Redesigning a minibinder for a CobQ/CobB/MinD/ParA domain protein

The binder covers a broad surface of its target, a CobQ/CobB/MinD/ParA nucleotide binding domain-containing protein from Lachnospiraceae. This surface runs from the target's N-terminus across several strands and adjoining helices, where nonpolar side chains lie near loops bearing charged groups and exposed backbone.

Target sequence: MSTHNFVLIGEAGSGKTEIAANLALRLAEDMPVPVCLIDMDQTKCMFRARDFSSLLEKGHVHMAVNPELWDSPLMPQGVTSLLKDDSICCVFDAGGNAVGAAMLGQFAGLMAEKNTSYYYVINPCRAFSGSMEDILESLSAILISARIPAEGLKFIANPFMGEYTTPELIMEYVRHLEAELGKAGLKLHGLAVSERFFGEVRKLTGLPILELNTFVDKLYV

Starting minibinder, 63 residues: IEKILKKYNVTLSEFKYDFGVLFKKLGVDIDDFVNGKIELTDSQEKEFRKQLKMVYNFFYVNN

This is the structural model for those sequences.
């Protein structure tokens, strides 16, 4: 029985780690396959990792953090084993920097032997604030280094704005990002939104929505 | 196929990247499938629907 891998890419501050965790938890609830969340980012991007890993364990998500990723110029040994295992679903939390992209490029052959879906996470507030050029430059560098074809990459808006977040503001920023991606010939696949706003936001758009568990809010507040 | 792409807001290229290996294992040319030149058997359809659910159903989609 064939399983499927998921790769999440995004710059620091995009919220990709939270999205990766929510995806893994949802897969573990809905599918009869083991789910493993793999942290390939060289920086520690998970908020309060102890509380985070406890929440993942309760959701039956196996978390793999390979210390070799921090110091190794070579392919991580643990990741190769997981990529070859057809009995598990892997969710990769990959960095949007040159090192993370190069590591993805090293796994390109193994990734091609199994169905793999690629998502790129963008906080639309950054595009709205004039950072869109920097975002597109970073994307280009990542695609080249990781050997990921642009036409296979799905974009997710993650409109995190902290305490000022409203459904109307979410949609204003998401529509702006969609327009800016369109100028570059790219398509917005969908958006991620907190469960607090899901009910209202789903009435405002036809885009696919990943409903984010508020477990980060519980841990933070 | 067109219904699937529209439902999940994916391009044909994204779909082919997501499911290329599945169709290879099924022994079905994915280009022939998306162009309507070949139909899946009942067994192949069951496996495809199972994989489609696993890959795309974690997003909420409006009909």
């Amino acid at each position: 029985m064939s399983t499927h891998n998921f790769v999440l890419i995004g710059e620091a501050g995009s919220g990709k780690t939270e999205i990766a965790a929510n995806l893994a938890l949802r897969l573990a609830e809905d599918m009869p396959v083991p789910v493993c969340l793999i942290d390939m980012d060289q920086t520690k991007c998970m908020f309060r990792a102890r509380d985070f890993s406890s929440l993942l364990e309760k959701g039956h998500v196996h978390m793999a953090v390979n210390p070799e990723l921090w110091d190794s110029p070579l392919m991580p040994q643990g990741v190769t084993s997981l990529l070859k295992d057809d009995s598990i679903c892997c969710v990769f939390d990959a960095g949007g920097n040159a090192v993370g992209a190069a590591m993805l490029g090293q796994f390109a052959g193994l990734m091609a032997e199994k169905n793999t879906s690629y998502y790129y996470v963008i906080n639309p507030c950054r595009a709205f604030s004039g950072s869109m050029e920097d975002i597109l430059e970073s994307l280009s560098a990542i695609l080249i280094s990781a050997r990921i074809p642009a036409e296979g990459l799905k974009f997710i808006a993650n409109p995190f704005m902290g305490e000022y977040t409203t459904p109307e503001l979410i949609m204003e920023y998401v529509r702006h990002l969609e327009a800016e991606l369109g100028k570059a010939g790219l398509k917005l696949h969908g958006l991620a939104v907190s469960e607090r706003f899901f009910g209202e936001v789903r009435k405002l758009t036809g885009l696919p929505i990943l409903e984010l568990n508020t477990f980060v809010d519980k841990l933070y507040v | 196929i067109e219904k699937i792409l529209k439902k999940y807001n994916v391009t044909l290229s994204e779909f082919k990247y997501d499911f290329g290996v599945l169709f290879k294992k099924l022994g079905v040319d994915i280009d022939d499938f998306v162009n309507g030149k070949i139909e899946l058997t009942d067994s192949q359809e069951k496996e495809f629907r199972k994989q489609l659910k696993m890959v795309y159903n974690f997003f909420y989609v409006n009909n």

All structures and binding changes here are computed, not measured in the lab. Each mutant is made from the current lead, the best binder so far, and compared with it.

1. Does Lys50Ala damage binding to the target? Prediction: It doesn't; modelled binding is stable. Lys50, in the binder's fourth helix, rests against target Met1, which the short alanine hardly reaches. That contact appears to contribute little. The starting design remains the current lead.

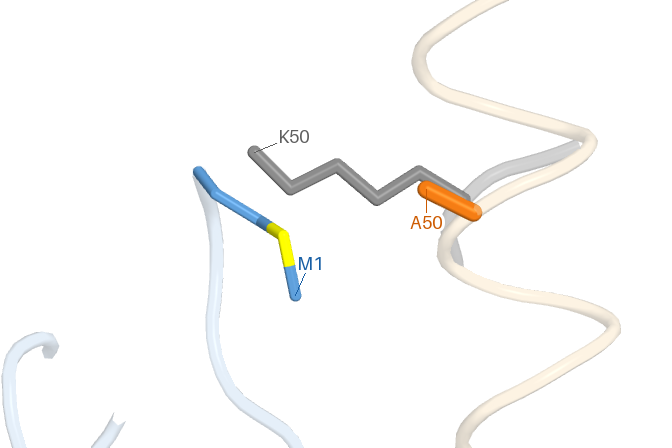
Lys50Ala beside target Met1, with the old side chain in gray, the new one in orange and the target in blue. In every panel, a dashed line is a polar contact in that particular model; the text goes by what most predictions agree on, which may be fewer bonds.

2. Is binding diminished in the mutant with Glu14Asn and Lys50Glu? Prediction: No; computed binding is enhanced. In the binder's second helix, Glu14 lies against target Gly152 and Lys154. Asn14 keeps the lysine contact and hydrogen-bonds to the backbone of target Glu151 and Leu153, a role suited to an amide that can both donate and accept. Glu50 only grazes target Met1, which binder Met54 now contacts, and binder Tyr8 gains a backbone hydrogen bond to target His189. Neither replacement is tested alone, so the credit cannot be divided. Both are carried forward.

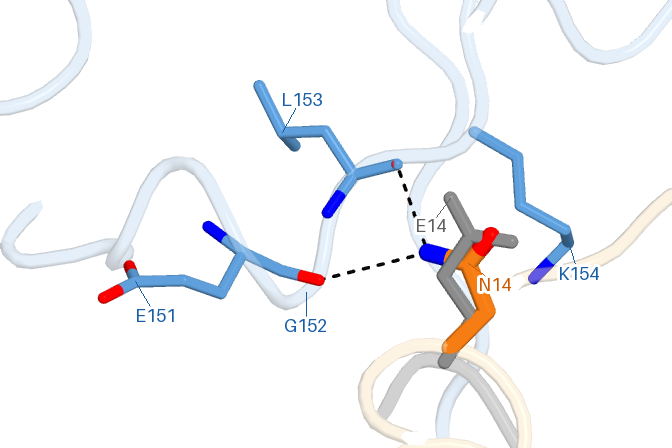
Glu14Asn with target Glu151, Gly152, Leu153 and Lys154.

3. Do Ser13Asn and Gln51Ser make the binder bind better? Prediction: No, expected binding stays about the same. Asn13 leans on target Glu151 just as serine does. Ser51 gives up glutamine's hydrogen bond to the backbone of target Ser2 and finds no lasting partner, suggesting that this bond is dispensable here. Neither replacement is kept.

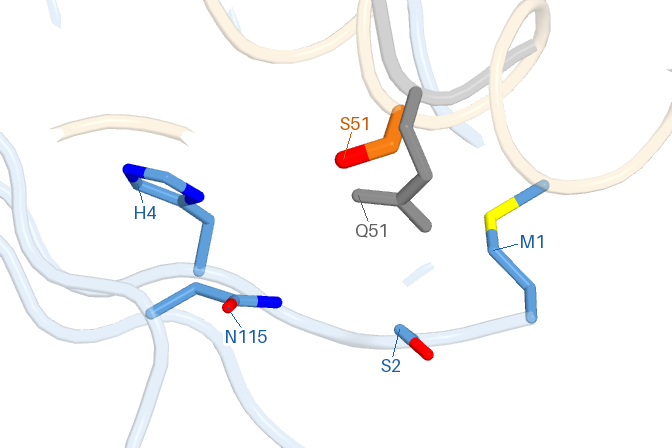
Gln51Ser near target Met1, Ser2, His4 and Asn115.

4. Imagine a binder that differs from the current lead only by Tyr17Ser. How would its affinity compare? Prediction: Modelled affinity is roughly unchanged. The tyrosine, in the second helix, sits against target Pro149 and Gly152, whereas serine merely brushes target Thr116, Tyr118 and Gly152. Despite its size, the ring seems to offer little net benefit. The current lead stands.

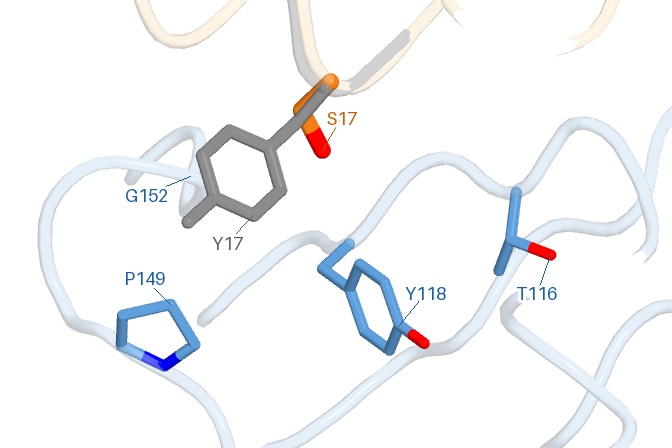
Tyr17Ser with target Thr116, Tyr118, Pro149 and Gly152.

5. Does Tyr17His sacrifice binding strength? Prediction: No, computed strength is preserved. The smaller ring stays against target Gly152 and exchanges target Pro149 for Tyr118. Elsewhere, binder Lys25 gains a salt bridge to target Asp86, while binder Met54 leaves target Met1. Position 17 again looks tolerant, and the replacement is not adopted.

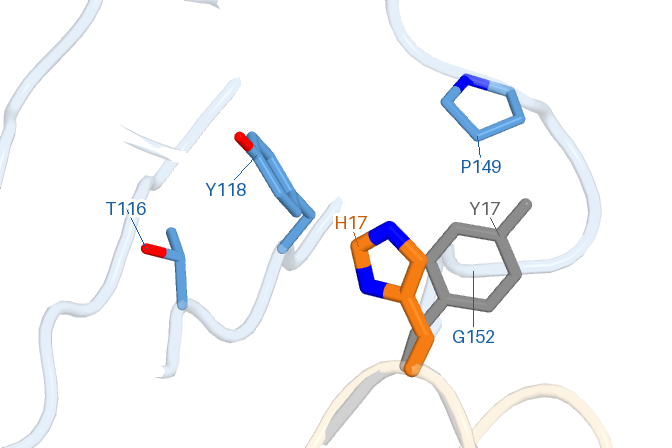
Tyr17His with target Thr116, Tyr118, Pro149 and Gly152.

6. Do Glu47Gly and Val55Ile damage binding? Prediction: They don't; modelled binding holds steady. Glu47 has only a glancing contact with target Ser2, so glycine has little to lose at the interface. Ile55 meets target His4 as valine does, suggesting room for a slightly larger nonpolar group. Binder Asn14 loses its bond to the backbone of target Glu151 at no apparent net cost. The current lead is unchanged.

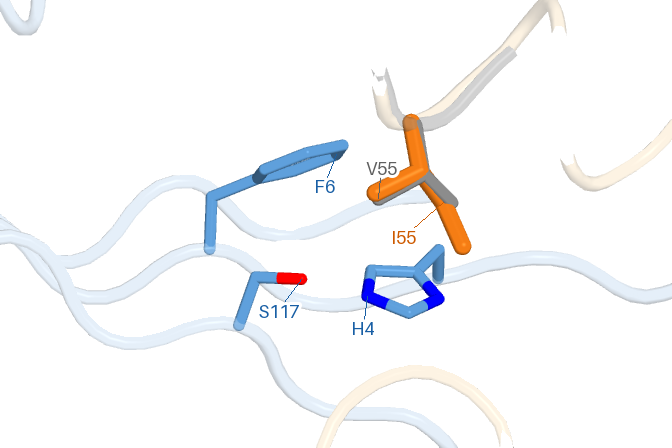
Val55Ile beside target His4, Phe6 and Ser117.

7. Is binding diminished in the mutant with Asn9Lys and Asn14Leu? Prediction: Yes, computed binding is diminished. From a binder loop, Asn9 hydrogen-bonds to target Lys187 and the backbone of target Leu188 and His189, while its own backbone also bonds to His189. Lys9 retains only the packing against target Pro208. Leu14 touches target Gly152 and Lys154 but cannot make asparagine's side-chain bonds, and binder Tyr8 loses its bond to target His189. Lost hydrogen bonding plausibly outweighs a new salt bridge from binder Lys25 to target Asp86, though this mutant cannot apportion the blame. Both replacements are dropped.

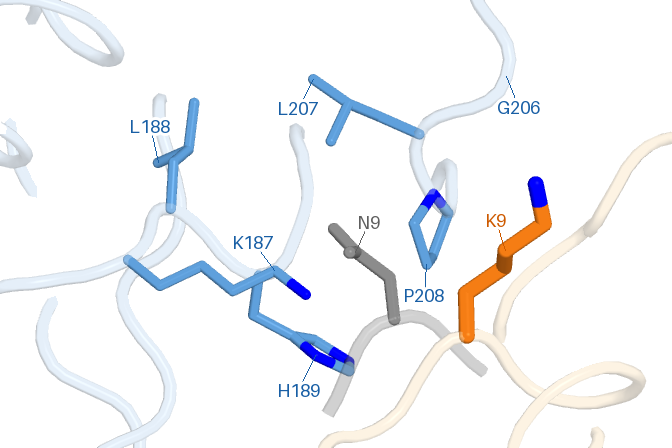
Asn9Lys with target Lys187, Leu188, His189 and Pro208.

8. Do Asn9Ile and Glu47Arg improve binding? Prediction: No, the mutant is expected to bind worse. Ile9 keeps the backbone bond to target His189 and the contact with target Pro208, but its hydrocarbon side chain forms no hydrogen bonds. Arg47, like glutamate, scarcely reaches target Ser2. Binder Gln51 switches its bond from target Ser2 to His4, and binder Met54 leaves target Met1. Suspicion falls on position 9, which is shared with the previous mutant. Neither replacement is retained.

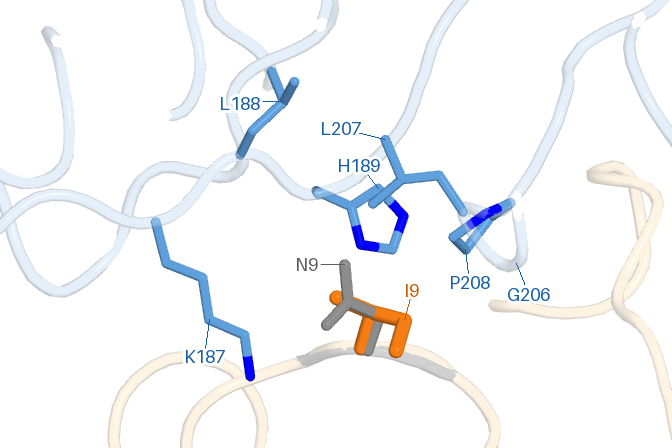
Asn9Ile with target Lys187, Leu188, His189 and Pro208.

9. Suppose the only difference from the current lead is Asn9Leu. How would affinity compare? Prediction: Modelled affinity is lower. Leucine resembles asparagine in shape and still touches target Pro208, but the hydrogen bonds to the target's Lys187 to His189 loop disappear, including the one from neighboring binder Tyr8. This mutant isolates position 9. Together with the lysine and isoleucine results, it suggests that the loop needs a short, precisely placed polar partner. Asn9 stays.

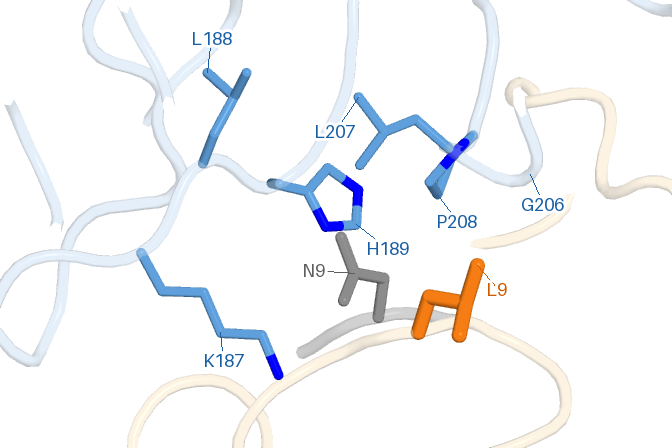
Asn9Leu with target Lys187, Leu188, His189 and Pro208.

10. Do Tyr17Phe and Met54Phe sacrifice binding strength? Prediction: Yes, computed strength falls sharply. In the current lead, Tyr17 contacts target Pro149 and Gly152, and Met54 fits among target Met1, His4 and Met31. The mutant cannot be placed reliably on the target, so there are no new contacts to explain the loss. Since position 17 accepts serine and histidine, a rigid ring in place of flexible Met54 is the likelier problem, but that is unproven. The pair is discarded.

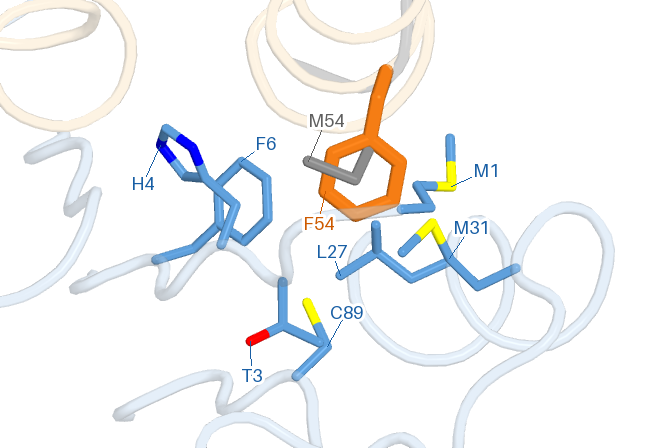
Met54Phe, with the mutant superimposed on the current lead's pose, near target Met1, His4, Phe6, Leu27 and Met31.

11. Do Tyr17Ser and Phe58Pro damage binding? Prediction: They don't; modelled binding improves. Ser17 again makes only faint contacts. In the binder's C-terminal loop, Pro58 keeps phenylalanine's contacts with target Leu23, Arg26 and Leu27 but no longer reaches target Phe6. Binder Asn14 gains a bond to the backbone of target Gly152, while binder Phe59 parts from target His189. Tyr17Ser alone is neutral on this same lead, which points to proline, at least alongside Ser17. Its own contacts do not explain the gain, but its constrained backbone may steady the loop. Both replacements enter the current lead.

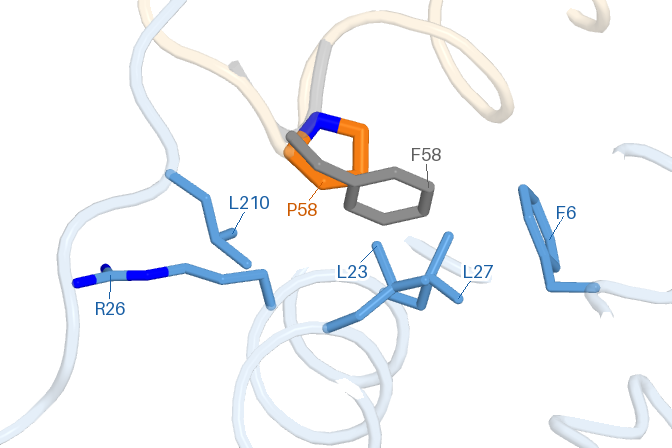
Phe58Pro with target Phe6, Leu23, Arg26, Leu27 and Leu210.

12. Is binding diminished in the Gln51His mutant? Prediction: No; computed binding is enhanced. Histidine preserves glutamine's packing and hydrogen bond to the backbone at target Ser2, then adds both packing and a hydrogen bond with target His4. A flat ring carrying polar nitrogens can do both jobs, which probably secures the fourth helix against the target's N-terminal segment. This mutant becomes the current lead.

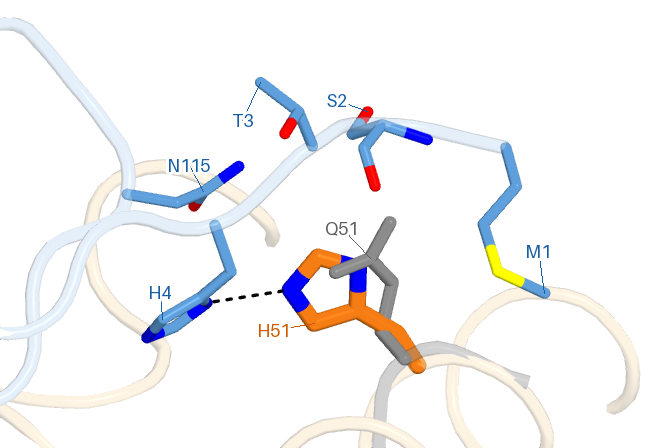
Gln51His beside target Met1, Ser2, Thr3 and His4.

13. Does Tyr60Trp make the binder bind better? Prediction: No, expected binding is about the same. Either ring rests on target Phe198 and Arg202, and the backbone-to-backbone hydrogen bond with target Ile209 persists. Tryptophan also presses against Ile209 without evident benefit, so tyrosine seems to cover this patch adequately. Tyr60 stays.

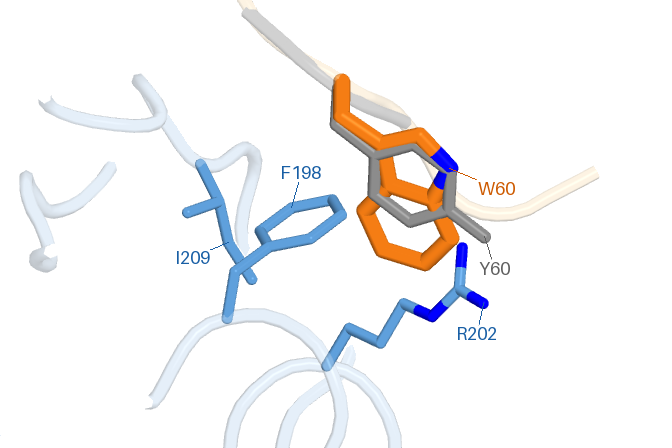
Tyr60Trp with target Phe198, Arg202 and Ile209.

14. Imagine the current lead with Glu50Trp and Tyr60Glu. How would its affinity compare? Prediction: Modelled affinity is far lower. Where Glu50 hardly meets target Met1, Trp50 lies against target Met1, Met31 and Pro32. Glu60, however, loses the contacts with target Phe198, Arg202 and Ile209, and its backbone bonds to target Arg26 instead. The binder shifts, and its Asn9 loses side-chain bonds to target Lys187 and Leu188. Removing an aromatic anchor is a plausible cause, although the bulky Trp50 could also drive the shift. Neither replacement is kept.

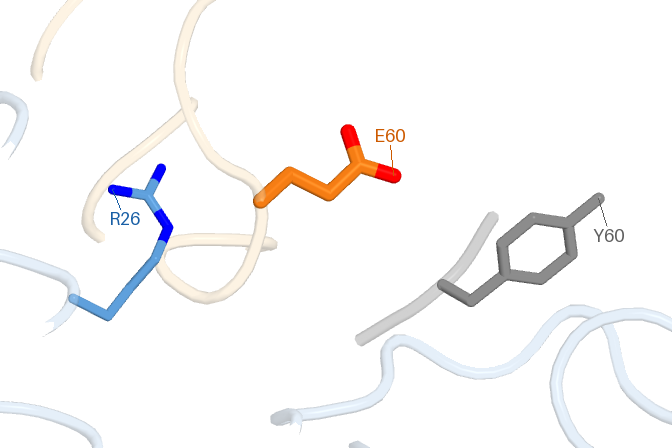
Tyr60Glu near target Arg26, with the current lead superimposed on the mutant's pose.

15. Does Asn14Gln sacrifice binding strength? Prediction: No, computed strength is preserved. The longer amide keeps the bond to the backbone of target Leu153 and the contact with target Lys154. It loses the bond to target Glu151 but settles against target Gly152, apparently an even exchange. The current lead keeps Asn14.

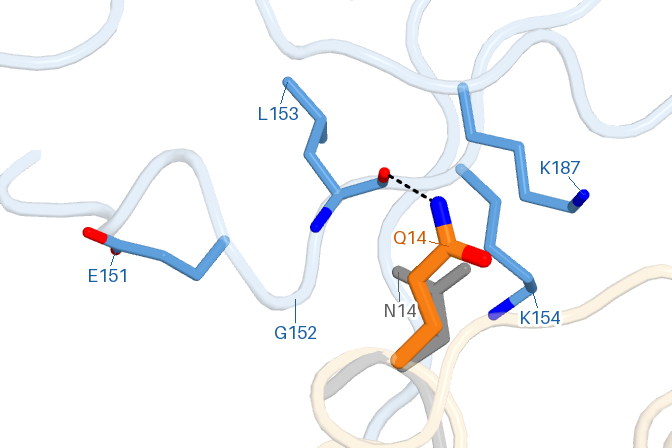
Asn14Gln with target Glu151, Gly152, Leu153 and Lys154.

16. Does Val55Glu damage binding? Prediction: It does; modelled binding suffers greatly. Valine nestles against target His4 and Phe6. Glutamate loses the Phe6 contact while gaining hydrogen bonds to target His4, Ser117 and Tyr119 and a salt bridge with target Lys154. Binder Asp18 meanwhile loses its own bond to target Ser117. The new bonds probably fail to repay the cost of stripping water from a carboxylate, a reading consistent with the tolerance for nonpolar isoleucine. Val55 stays.

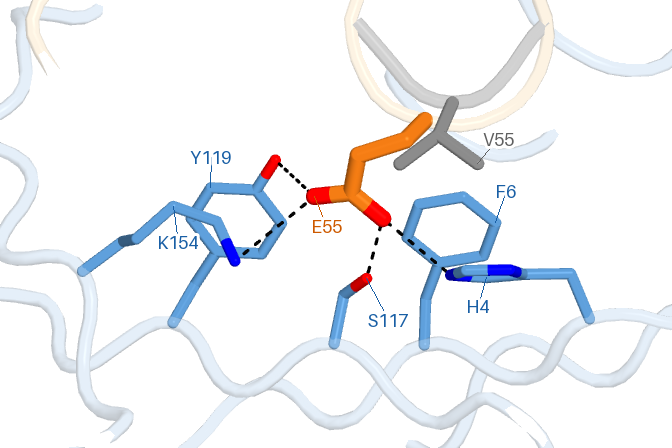
Val55Glu among target His4, Phe6, Ser117, Tyr119 and Lys154.

17. Is binding diminished in the Asn14Met mutant? Prediction: No, computed binding is undiminished. Methionine gives up the bonds to the backbone of target Glu151 and Leu153 and lies along target Gly152, Lys154 and Lys187. Packing can apparently substitute for hydrogen bonding here, which cautions against crediting those bonds alone for the gain in mutant 2. The replacement is not adopted.

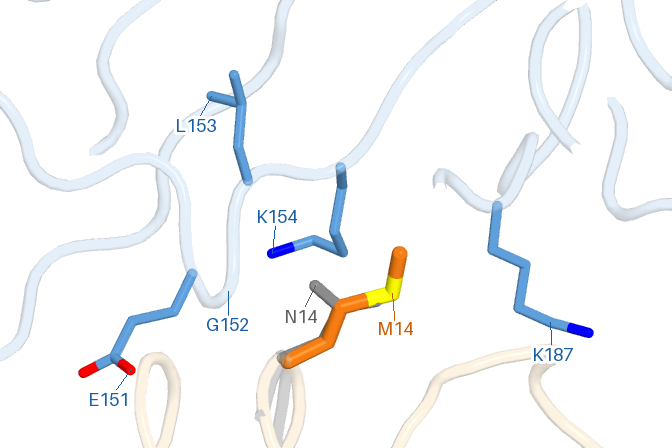
Asn14Met with target Glu151, Gly152, Leu153, Lys154 and Lys187.

The best design overall is mutant 12, which carries Glu14Asn, Tyr17Ser, Lys50Glu, Gln51His and Phe58Pro. It is predicted to bind far better than the starting design, and its interface is modelled with confidence.

Final sequence: IEKILKKYNVTLSNFKSDFGVLFKKLGVDIDDFVNGKIELTDSQEKEFREHLKMVYNPFYVNN

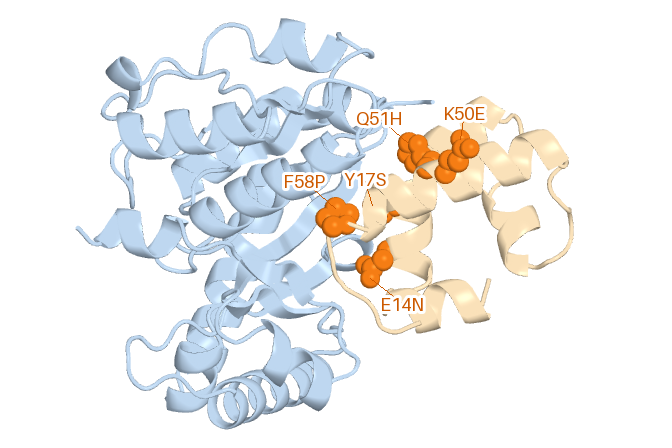
The final complex, with the target in pale blue, the binder in pale orange and the side chains that differ from the start as orange spheres.

The predictions favor a binder with asparagine at position 9 to hydrogen-bond with the target's Lys187 to His189 loop, histidine at 51 to engage target Ser2 and His4, and a compact nonpolar side chain at 55, either valine or isoleucine. In the binder's C-terminal loop, they favor proline at 58, tested only alongside Ser17, and accept tyrosine or tryptophan at 60. Binder Phe59 sits among target Tyr119, Ile156 and Pro208 to Leu210, and binder Asp18 pairs with target Lys154; both look important, though neither is varied. Binder positions 14 and 17 allow more freedom, with asparagine, glutamine or methionine serving at the former and no ring needed at the latter.

The predictions disfavor lysine or a hydrocarbon side chain at binder position 9 and, strongly, glutamate at 55, however many polar contacts it makes. They also warn against Met54Phe and Tyr60Glu, although each appears only with a second replacement that may share the blame.